The target is a bacterial ParE-like toxin domain-containing protein: MHLEATQTFIRRYKKLPSDIQDRAKKALELLQSNPGHPSLGHKKMAGQRDIFDLRVSQNYRITYQKIGTTAYLRKIGTHNLLRYP

The starting binder is a 118-residue nanobody: QVQLVQSGGGLVQAGGSLRLSCAASVRGFIIYDMGWYRQAPGKQRELVADIDSGGNTDYADSGKGRFTISRDNAKNTVYLQMNRLKPEDTAVYYCHALGRRGTLEEAWGQGTQVTVSS

Computed backbone of the complex, before any changes:
Amino acid sequence: MHLEATQTFIRRYKKLPSDIQDRAKKALELLQSNPGHPSLGHKKMAGQRDIFDLRVSQNYRITYQKIGTTAYLRKIGTHNLLRYP
Amino acid sequence: QVQLVQSGGGLVQAGGSLRLSCAASVRGFIIYDMGWYRQAPGKQRELVADIDSGGNTDYADSGKGRFTISRDNAKNTVYLQMNRLKPEDTAVYYCHALGRRGTLEEAWGQGTQVTVSS
Repeated sequence: MHLEATQTFIRRYKKLPSDIQDRAKKALELLQSNPGHPSLGHKKMAGQRDIFDLRVSQNYRITYQKIGTTAYLRKIGTHNLLRYP
Repeated sequence: QVQLVQSGGGLVQAGGSLRLSCAASVRGFIIYDMGWYRQAPGKQRELVADIDSGGNTDYADSGKGRFTISRDNAKNTVYLQMNRLKPEDTAVYYCHALGRRGTLEEAWGQGTQVTVSS
């Protein structure tokens, strides 16, 4: 799976604490190499076409849109981002 | 297709104010985040301010305290009020939207020139 990042994702990622950035990198590497891995906890968001969330930590998530074989990274942030993914 | 149409901008003296507007044309789209970026000659495009549909804002340090982003969800329009403008604020300002459906979920306005003279 290929990853592309939106400007919104890049901006929000750069503002995170370094430990959360490191966890996000690991989660994204795993998404690329083994997208079915249970630790990702990723799932299609209800009521959304092609938008998924994946777990970075207990409190942090990434949202992405899958188009073909590419995951377009939309946002990273706390669980509250799921109201506006 | 999401189309972002910008208005406002122009030439203003240092210390002055400008208000930028950006209206989104939406059909079957949900726009979650709207915001403003700027690009000065020879520089990379940088964030100015962002606002989600719940009204939560994020500001770049360069304009914090001087710039205010606001949003009218009924009109799908975002505004940037820029006060106490400095020559360093001179740039092309781009409206940005992150939504869903249609293209790549990310859309840009056409750009508007803001020039702040000393």

The site spans a target helix carrying Q7, R11 and K15, strand residues I51, Y72, R74 and K75, and loop residues T6 and Y84. The starting nanobody meets this basic surface with acids: its D33 pairs with target K75, its D50 with target R11, and its D58 with target R11 and K15. CDR3 and the framework add packing and hydrogen bonds.

Residues belong to the binder unless marked as the target's, and numbering runs sequentially along each chain, not by an antibody scheme. All structures and binding changes here are computational predictions, not experimental observations.

Q: Could D33E/G54R weaken the interaction with the target?

A: Yes, it likely weakens it, so the starting design remains the incumbent, the best design so far. D33 in CDR1 forms a salt bridge with target K75, and G54 in CDR2 grazes target Y84. With a longer acid and a bulky arginine, the binder cannot be placed reliably. This round alone cannot tell which mutation is responsible.

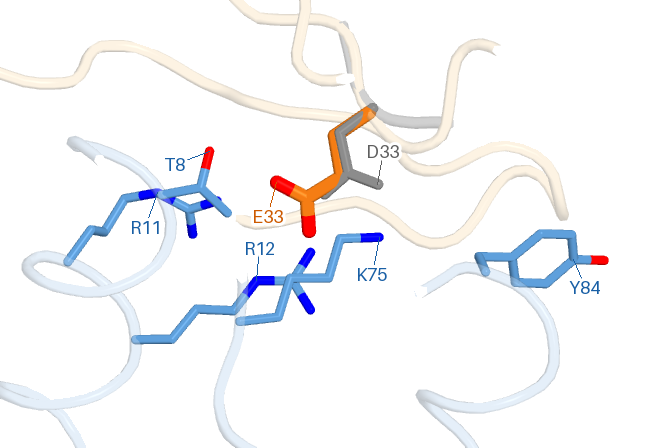
D33E is overlaid on the earlier pose, with the old side chain gray, the new one orange and target T8, R11, R12, K75 and Y84 blue. These views use one predicted model apiece and draw its polar contacts as dashes; the text follows the consensus of the predictions, so the two can differ.

Q: How would you characterise the binding outcome of G54R/R100K?

A: Binding is predicted to be impaired. In the incumbent, G54 sits at the edge of target Y84, while R100 in CDR3 rests against target I51. Lysine preserves the charge at 100, whereas arginine at 54 adds a positive charge facing an already basic target. The variant's pose is too uncertain to show new contacts.

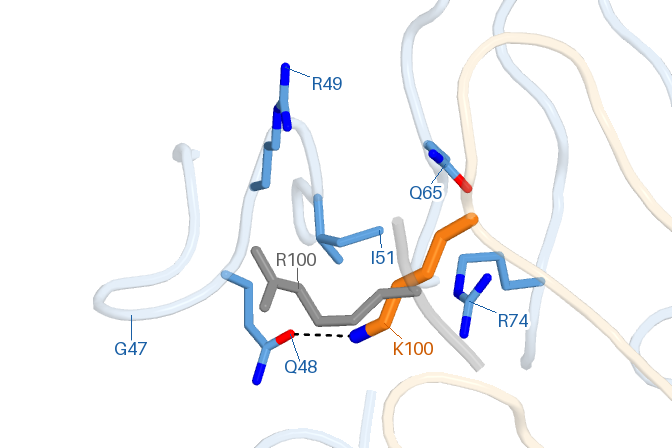
R100K is shown with target Q48, R49, I51, Q65 and R74.

Q: Does the G54E/L104F variant enhance binding to the target?

A: No, it is expected to reduce binding. An acid replaces the glycine near target Y84, and a rigid ring replaces the CDR3 leucine that leans on target Y72. Both seem chemically reasonable here, yet no dependable pose emerges, and the contacts leave the loss unexplained.

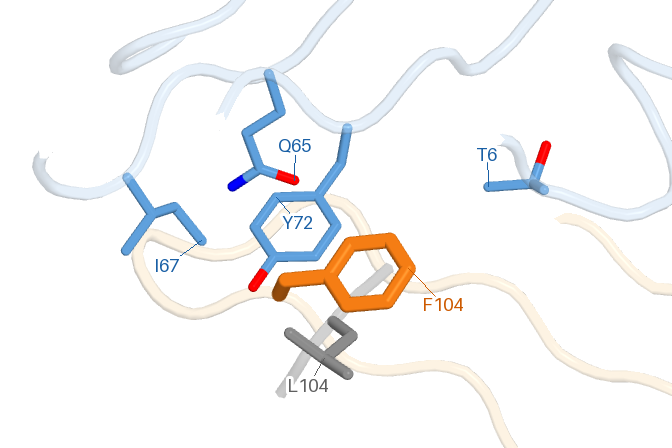
L104F is shown with target T6, Q65, I67 and Y72.

Q: Could you check whether the H96S/G99T version is a better binder than the incumbent?

A: It is predicted to be a poorer one. In CDR3, H96 lightly brushes target Q7 and T8, and the backbone of G99 hydrogen-bonds to target R74. Branched threonine may disfavor a backbone shape that glycine allows, but the variant has no trustworthy pose, and H96S could also contribute.

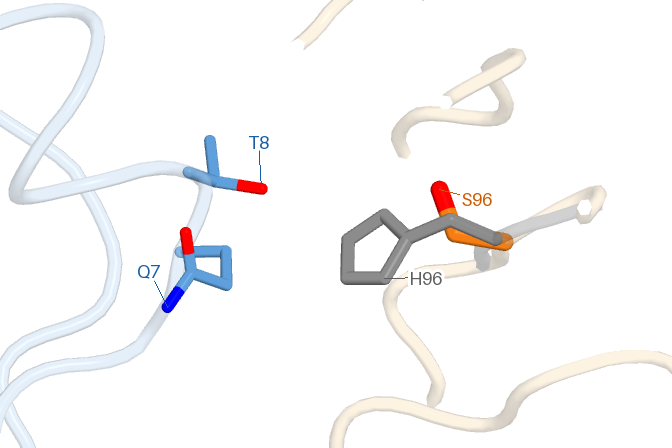
H96S is overlaid on the earlier pose beside target Q7 and T8.

Q: Does G54R alone compromise binding relative to the incumbent?

A: Yes, it compromises modelled binding, which could account for the losses in the first two rounds. The arginine's contacts cannot be assigned with confidence. Glycine has no side chain to accommodate near target Y84, so added bulk or lost backbone freedom is a plausible cause.

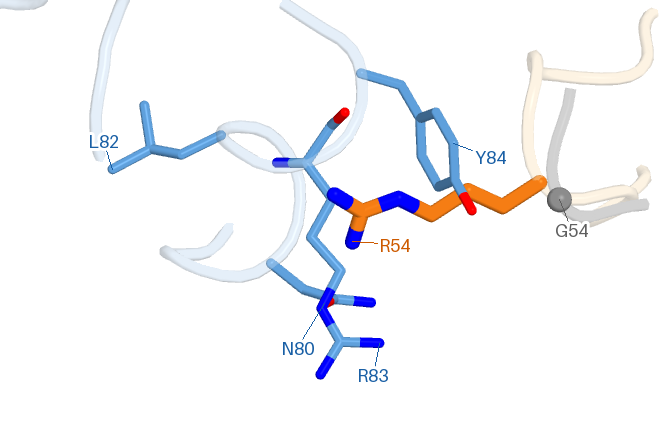
G54R is overlaid on the earlier pose near target N80, L82, R83 and Y84.

Q: Could D33E by itself weaken the interaction?

A: Yes, it is predicted to, so each half of the first round is unfavorable alone. Glutamate keeps the charge that pairs with target K75 but reaches one carbon farther, and the pose becomes uncertain. This suggests that the salt bridge depends on geometry as well as charge.

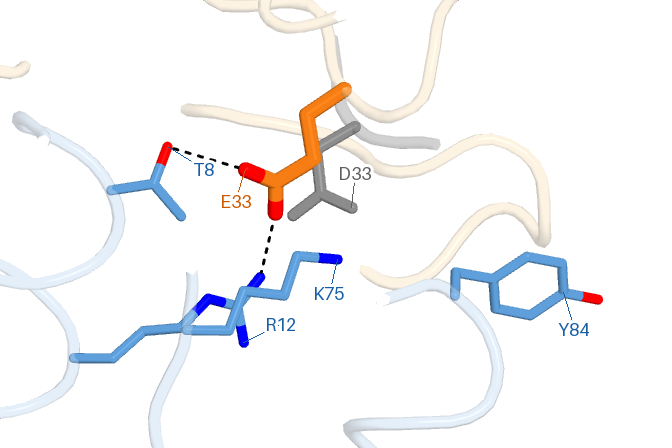
D33E is shown with target T8, R12, K75 and Y84.

Q: What is the binding outcome of R100K alone?

A: Predicted binding is about unchanged, and the starting design stays the incumbent. Arginine lies against target I51, and lysine offers a similar long stem with a positive tip. That may make it an adequate substitute, though this variant gives no reliable picture of where it sits.

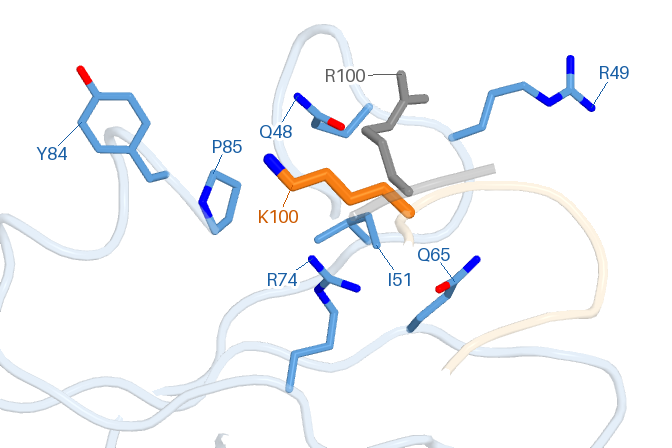
R100K is shown among target residues including Q48, I51, Q65 and R74.

Q: Does the D50V/D52N variant enhance binding?

A: No, computed binding falls. In CDR2, D50 forms a salt bridge with target R11 and D52 lies against target Y84. The mutations remove both negative charges and leave no well-defined pose. Poorer charge matching is a likely reason, but the two effects cannot be separated.

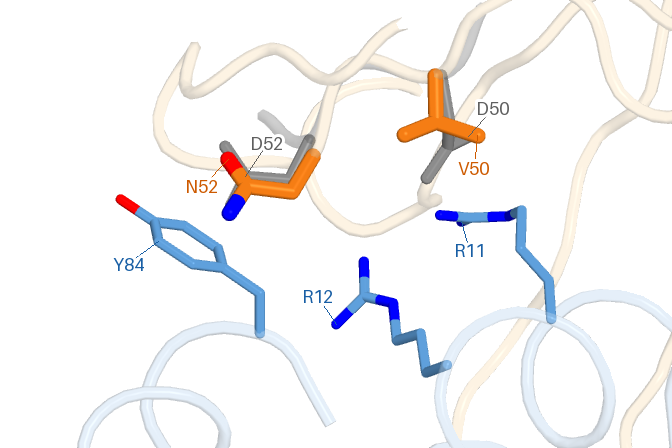
D50V/D52N is overlaid on the earlier pose with target R11, R12 and Y84.

Q: I would be grateful for a check: is the R100K/E105I version a better binder than the incumbent?

A: Yes, it is predicted to be better, and it becomes the incumbent. E105 in CDR3 has no lasting contact, whereas I105 nestles against target Q65, I67 and Y72. K100 keeps the contact with target I51, adds target Q65 and forms a salt bridge with the target's D50.

Nearby, L98 trades target R74 for target T6, T103 gains target I67, and L104 leaves target Y72. Since R100K alone makes little difference, the gain probably comes from the new hydrophobic packing at 105, perhaps in cooperation with the lysine.

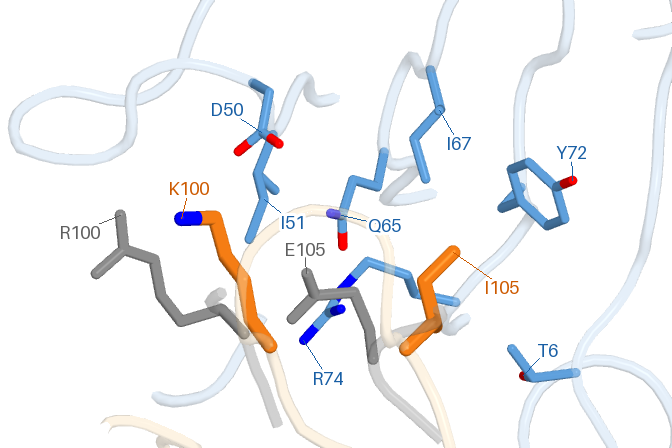
R100K/E105I is shown with target T6, D50, I51, Q65, I67, Y72 and R74.

Q: Does L98S/K100Y compromise binding relative to the new incumbent?

A: Yes, the predicted loss is large. L98 fits against target T6, T8 and K75, while K100 pairs with target D50 and touches target I51 and Q65. Serine gives up most of the leucine's nonpolar surface, and tyrosine swaps a flexible cation for a neutral ring. Either could matter, and no credible pose remains.

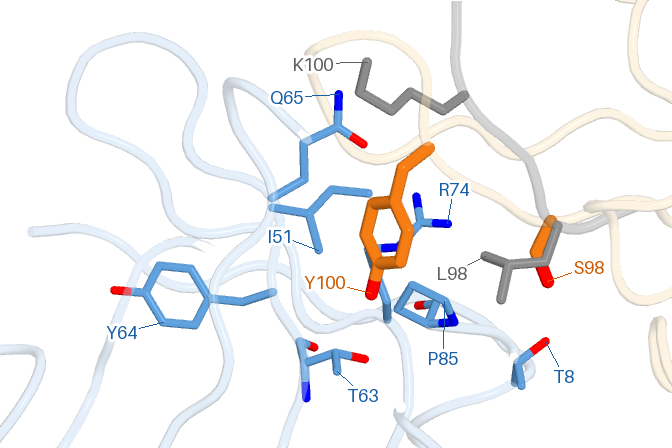
L98S/K100Y is overlaid on the earlier pose with target residues including T8, I51, Q65 and R74.

Q: Could L98H/K100F weaken the interaction with the target?

A: Yes, it is expected to weaken it greatly. The same leucine packing and lysine salt bridge are at stake, and again the new contacts are uncertain. Both rounds combine a more polar residue at 98 with an aromatic at 100, so neither reveals which change costs more.

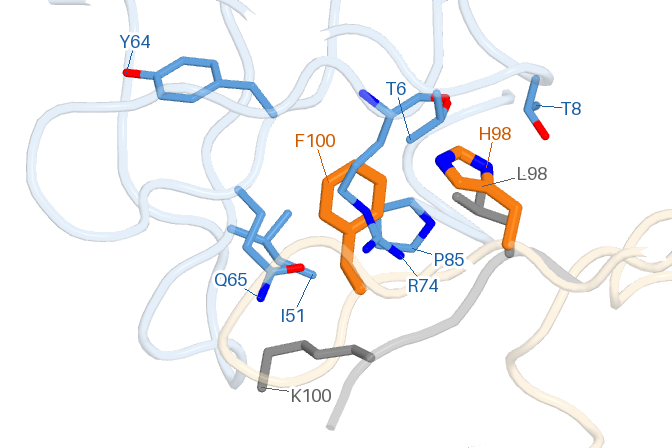
L98H/K100F is overlaid on the earlier pose with target residues including T6, T8, I51 and Q65.

Q: How would you characterise the outcome of T103W?

A: Modelled binding is essentially unchanged, and the mutation is not kept. T103 in CDR3 touches target I67, but W103 meets target L3, F9, Y13, L28 and L73 in a different pose. These largely hydrophobic partners suit tryptophan, yet they belong to another arrangement of the complex and do not simply add to the existing interface.

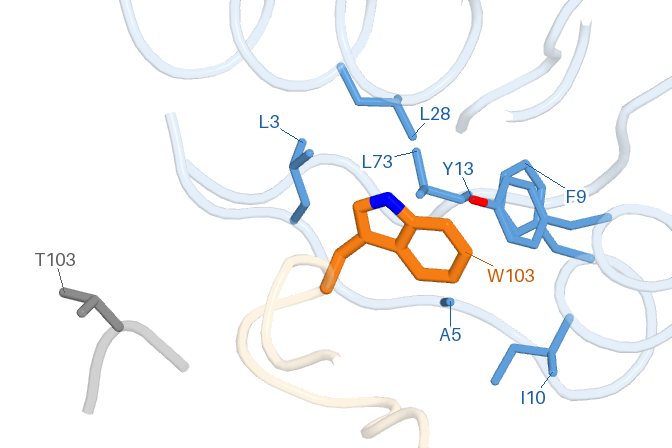
T103W is shown with the old binder laid onto the new pose, near target L3, F9, Y13, L28 and L73.

Q: Does the D58V/T103I variant enhance binding?

A: No, it is predicted to reduce it. D58 in CDR2 forms salt bridges with target R11 and K15, whereas V58 only rests against that arginine. The pose changes again, with I103 leaving target I67 for target F9, Y13, K25 and L28. The lost salt bridges are a plausible cause, although D58V is not tested alone.

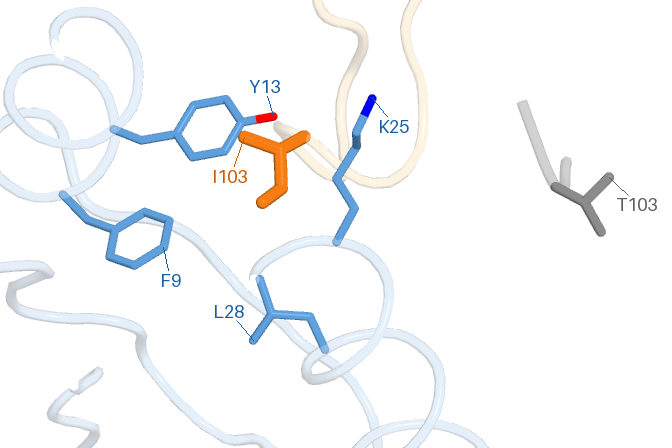
T103I is shown with the old binder laid onto the new pose, near target F9, Y13, K25 and L28.

Q: Would you check whether R101G/G102N makes a better binder than the incumbent?

A: It does in the prediction, and both mutations are carried forward. R101 has no persistent partner, and the backbone of G102 hydrogen-bonds to target Q65. In the variant, G101 supplies the backbone bond and N102 just skims target I67.

I105 gains target T6, while T103 and I105 lose target I67 and S53 loses target Y84. Glycine at 101 may let CDR3 settle more comfortably, or shedding a positive charge may help, but the contacts do not clearly explain the gain.

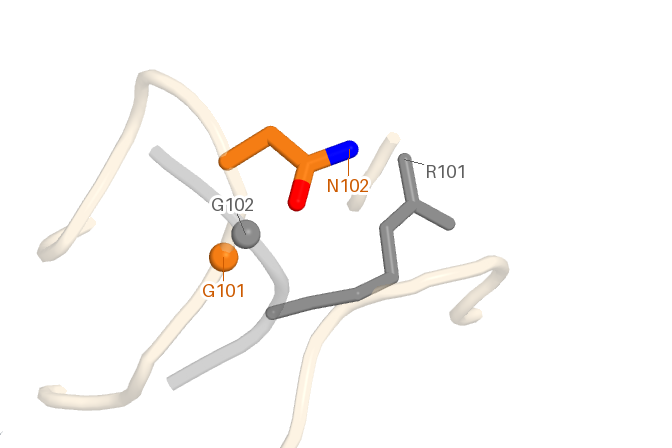
R101G/G102N is shown with no target residue near enough to draw.

Q: Does Y32D compromise binding relative to this incumbent?

A: No, it is a predicted improvement and gives the new incumbent. Y32 in CDR1 hydrogen-bonds to target Q48 and lies against target I51 and P85. D32 exchanges those contacts for a salt bridge with target R74, and that charge pairing appears to be worth more. The gain comes even though K100 now sits close to the same positively charged arginine.

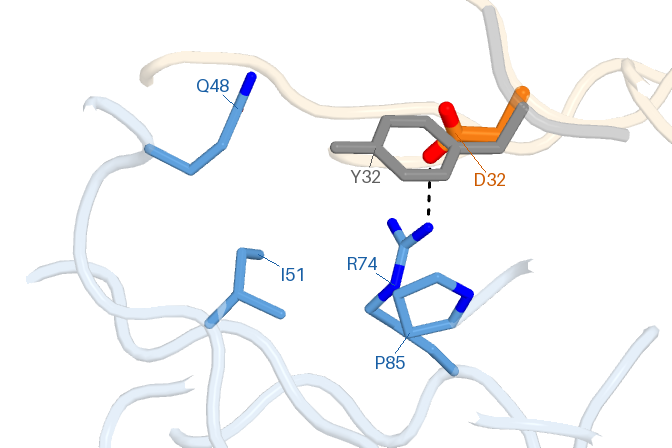
Y32D is shown with target Q48, I51, R74 and P85.

Q: Could D52S weaken the interaction with the target?

A: Yes, it likely weakens it. D52 rests on target Y84, while the smaller serine holds no consistent contact. Framework Y37 also loses a hydrogen bond to target R11. D32 gains a salt bridge with target K75 and K100 comes to lie against target R74, but these apparently do not compensate.

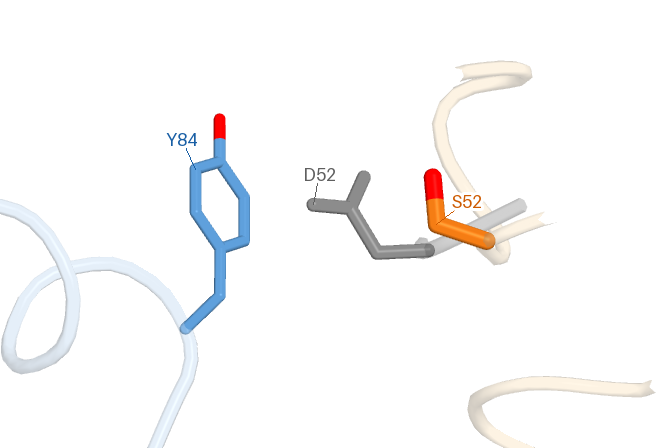
D52S is shown beside target Y84.

Q: What is the binding outcome of D33R/I105T?

A: Binding is predicted to be severely impaired. In the incumbent, D33 pairs with both R12 and K75 of the target. R33, in an altered pose, hydrogen-bonds to target Q7, touches target I10 and approaches the like charge of target K14. T105 retains none of the isoleucine's packing against target T6, Q65, Y72 and R74. Charge reversal and lost packing may both contribute.

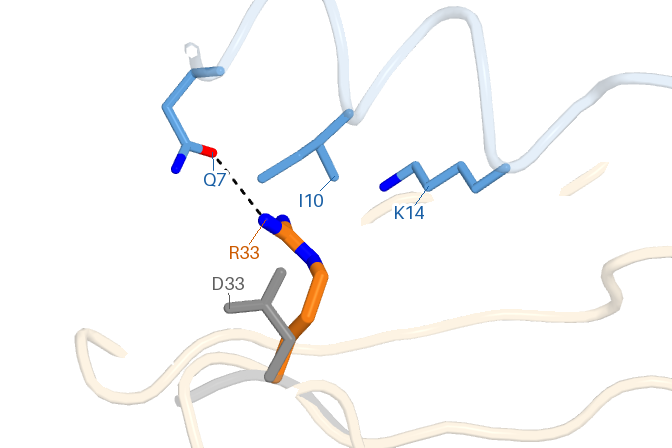
D33R is shown with the old binder laid onto the new pose, near target Q7, I10 and K14.

Q: Does the G54Q variant enhance binding?

A: No, it reduces computed binding. Where glycine hardly reaches target Y84, glutamine both hydrogen-bonds to it and presses against it, and K100 gains packing with target R74. However, D52 loses its own contact with that tyrosine. Designs with basic, acidic and neutral replacements at 54 all fare worse, which points to size or backbone freedom more than charge.

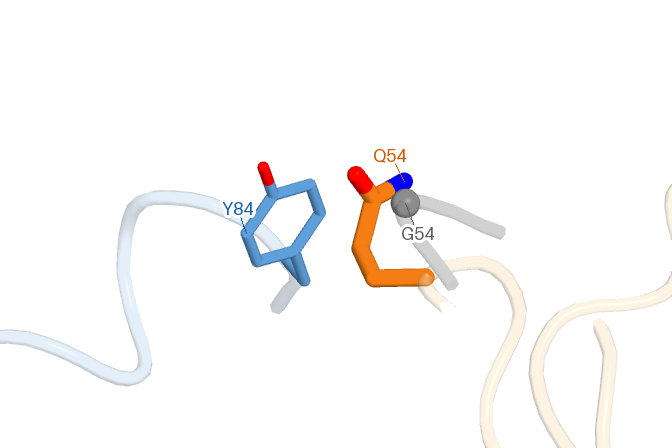
G54Q is shown beside target Y84.

Q: Could you help me judge whether the D52G version is a better binder than the incumbent?

A: It is predicted to be poorer, so the incumbent stands. Like serine, glycine gives up the contact with target Y84. D32 again gains a salt bridge with target K75, while I105 picks up target I67 but loses target T6 and R74. Every replacement tried at 52 removes a negative charge, so aspartate may matter for its charge as well as its packing.

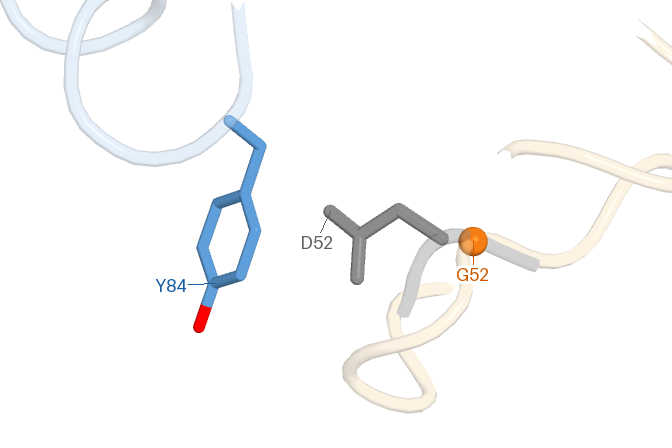
D52G is shown beside target Y84.

The best design overall carries Y32D/R100K/R101G/G102N/E105I and is predicted to bind far better than the start, with a confidently modelled interface: QVQLVQSGGGLVQAGGSLRLSCAASVRGFIIDDMGWYRQAPGKQRELVADIDSGGNTDYADSGKGRFTISRDNAKNTVYLQMNRLKPEDTAVYYCHALGKGNTLIEAWGQGTQVTVSS

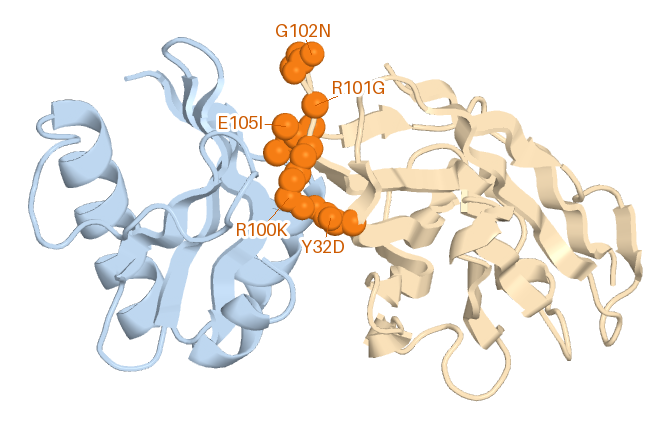
The final complex is shown with the target pale blue, the binder pale orange and the side chains that differ from the start as orange spheres.

Q: What does this target want from a binder?

A: The predictions favor aspartates in CDR1 and CDR2 facing its basic residues: D32 for target R74, D33 for target R12 and K75, D50 for target R11, and D58 for target R11 and K15. Beside target Y84, they favor keeping both D52 and G54.

In CDR3 they favor aliphatic packing, with L98 against target T6, T8 and K75, and I105 against target T6, Q65, Y72 and R74. Glycines at 99 and 101 offer backbone hydrogen bonds to target R74 and Q65, respectively, and a long, flexible side chain such as lysine suits position 100 beside target Q48 and I51. Y37, L47, E106 and W108 complete the interface around target T6, Q7 and R11, though no round tests them.

The predictions argue against lengthening D33, shrinking D52 or adding a large side chain at 54. On the less direct evidence of paired mutations, they also disfavor neutralizing or reversing the other interface aspartates, making 105 polar, and combining a polar residue at 98 with an aromatic at 100. New contacts alone are a poor guide, since those gained at 54 and 103 come at the expense of existing ones and bring no predicted benefit.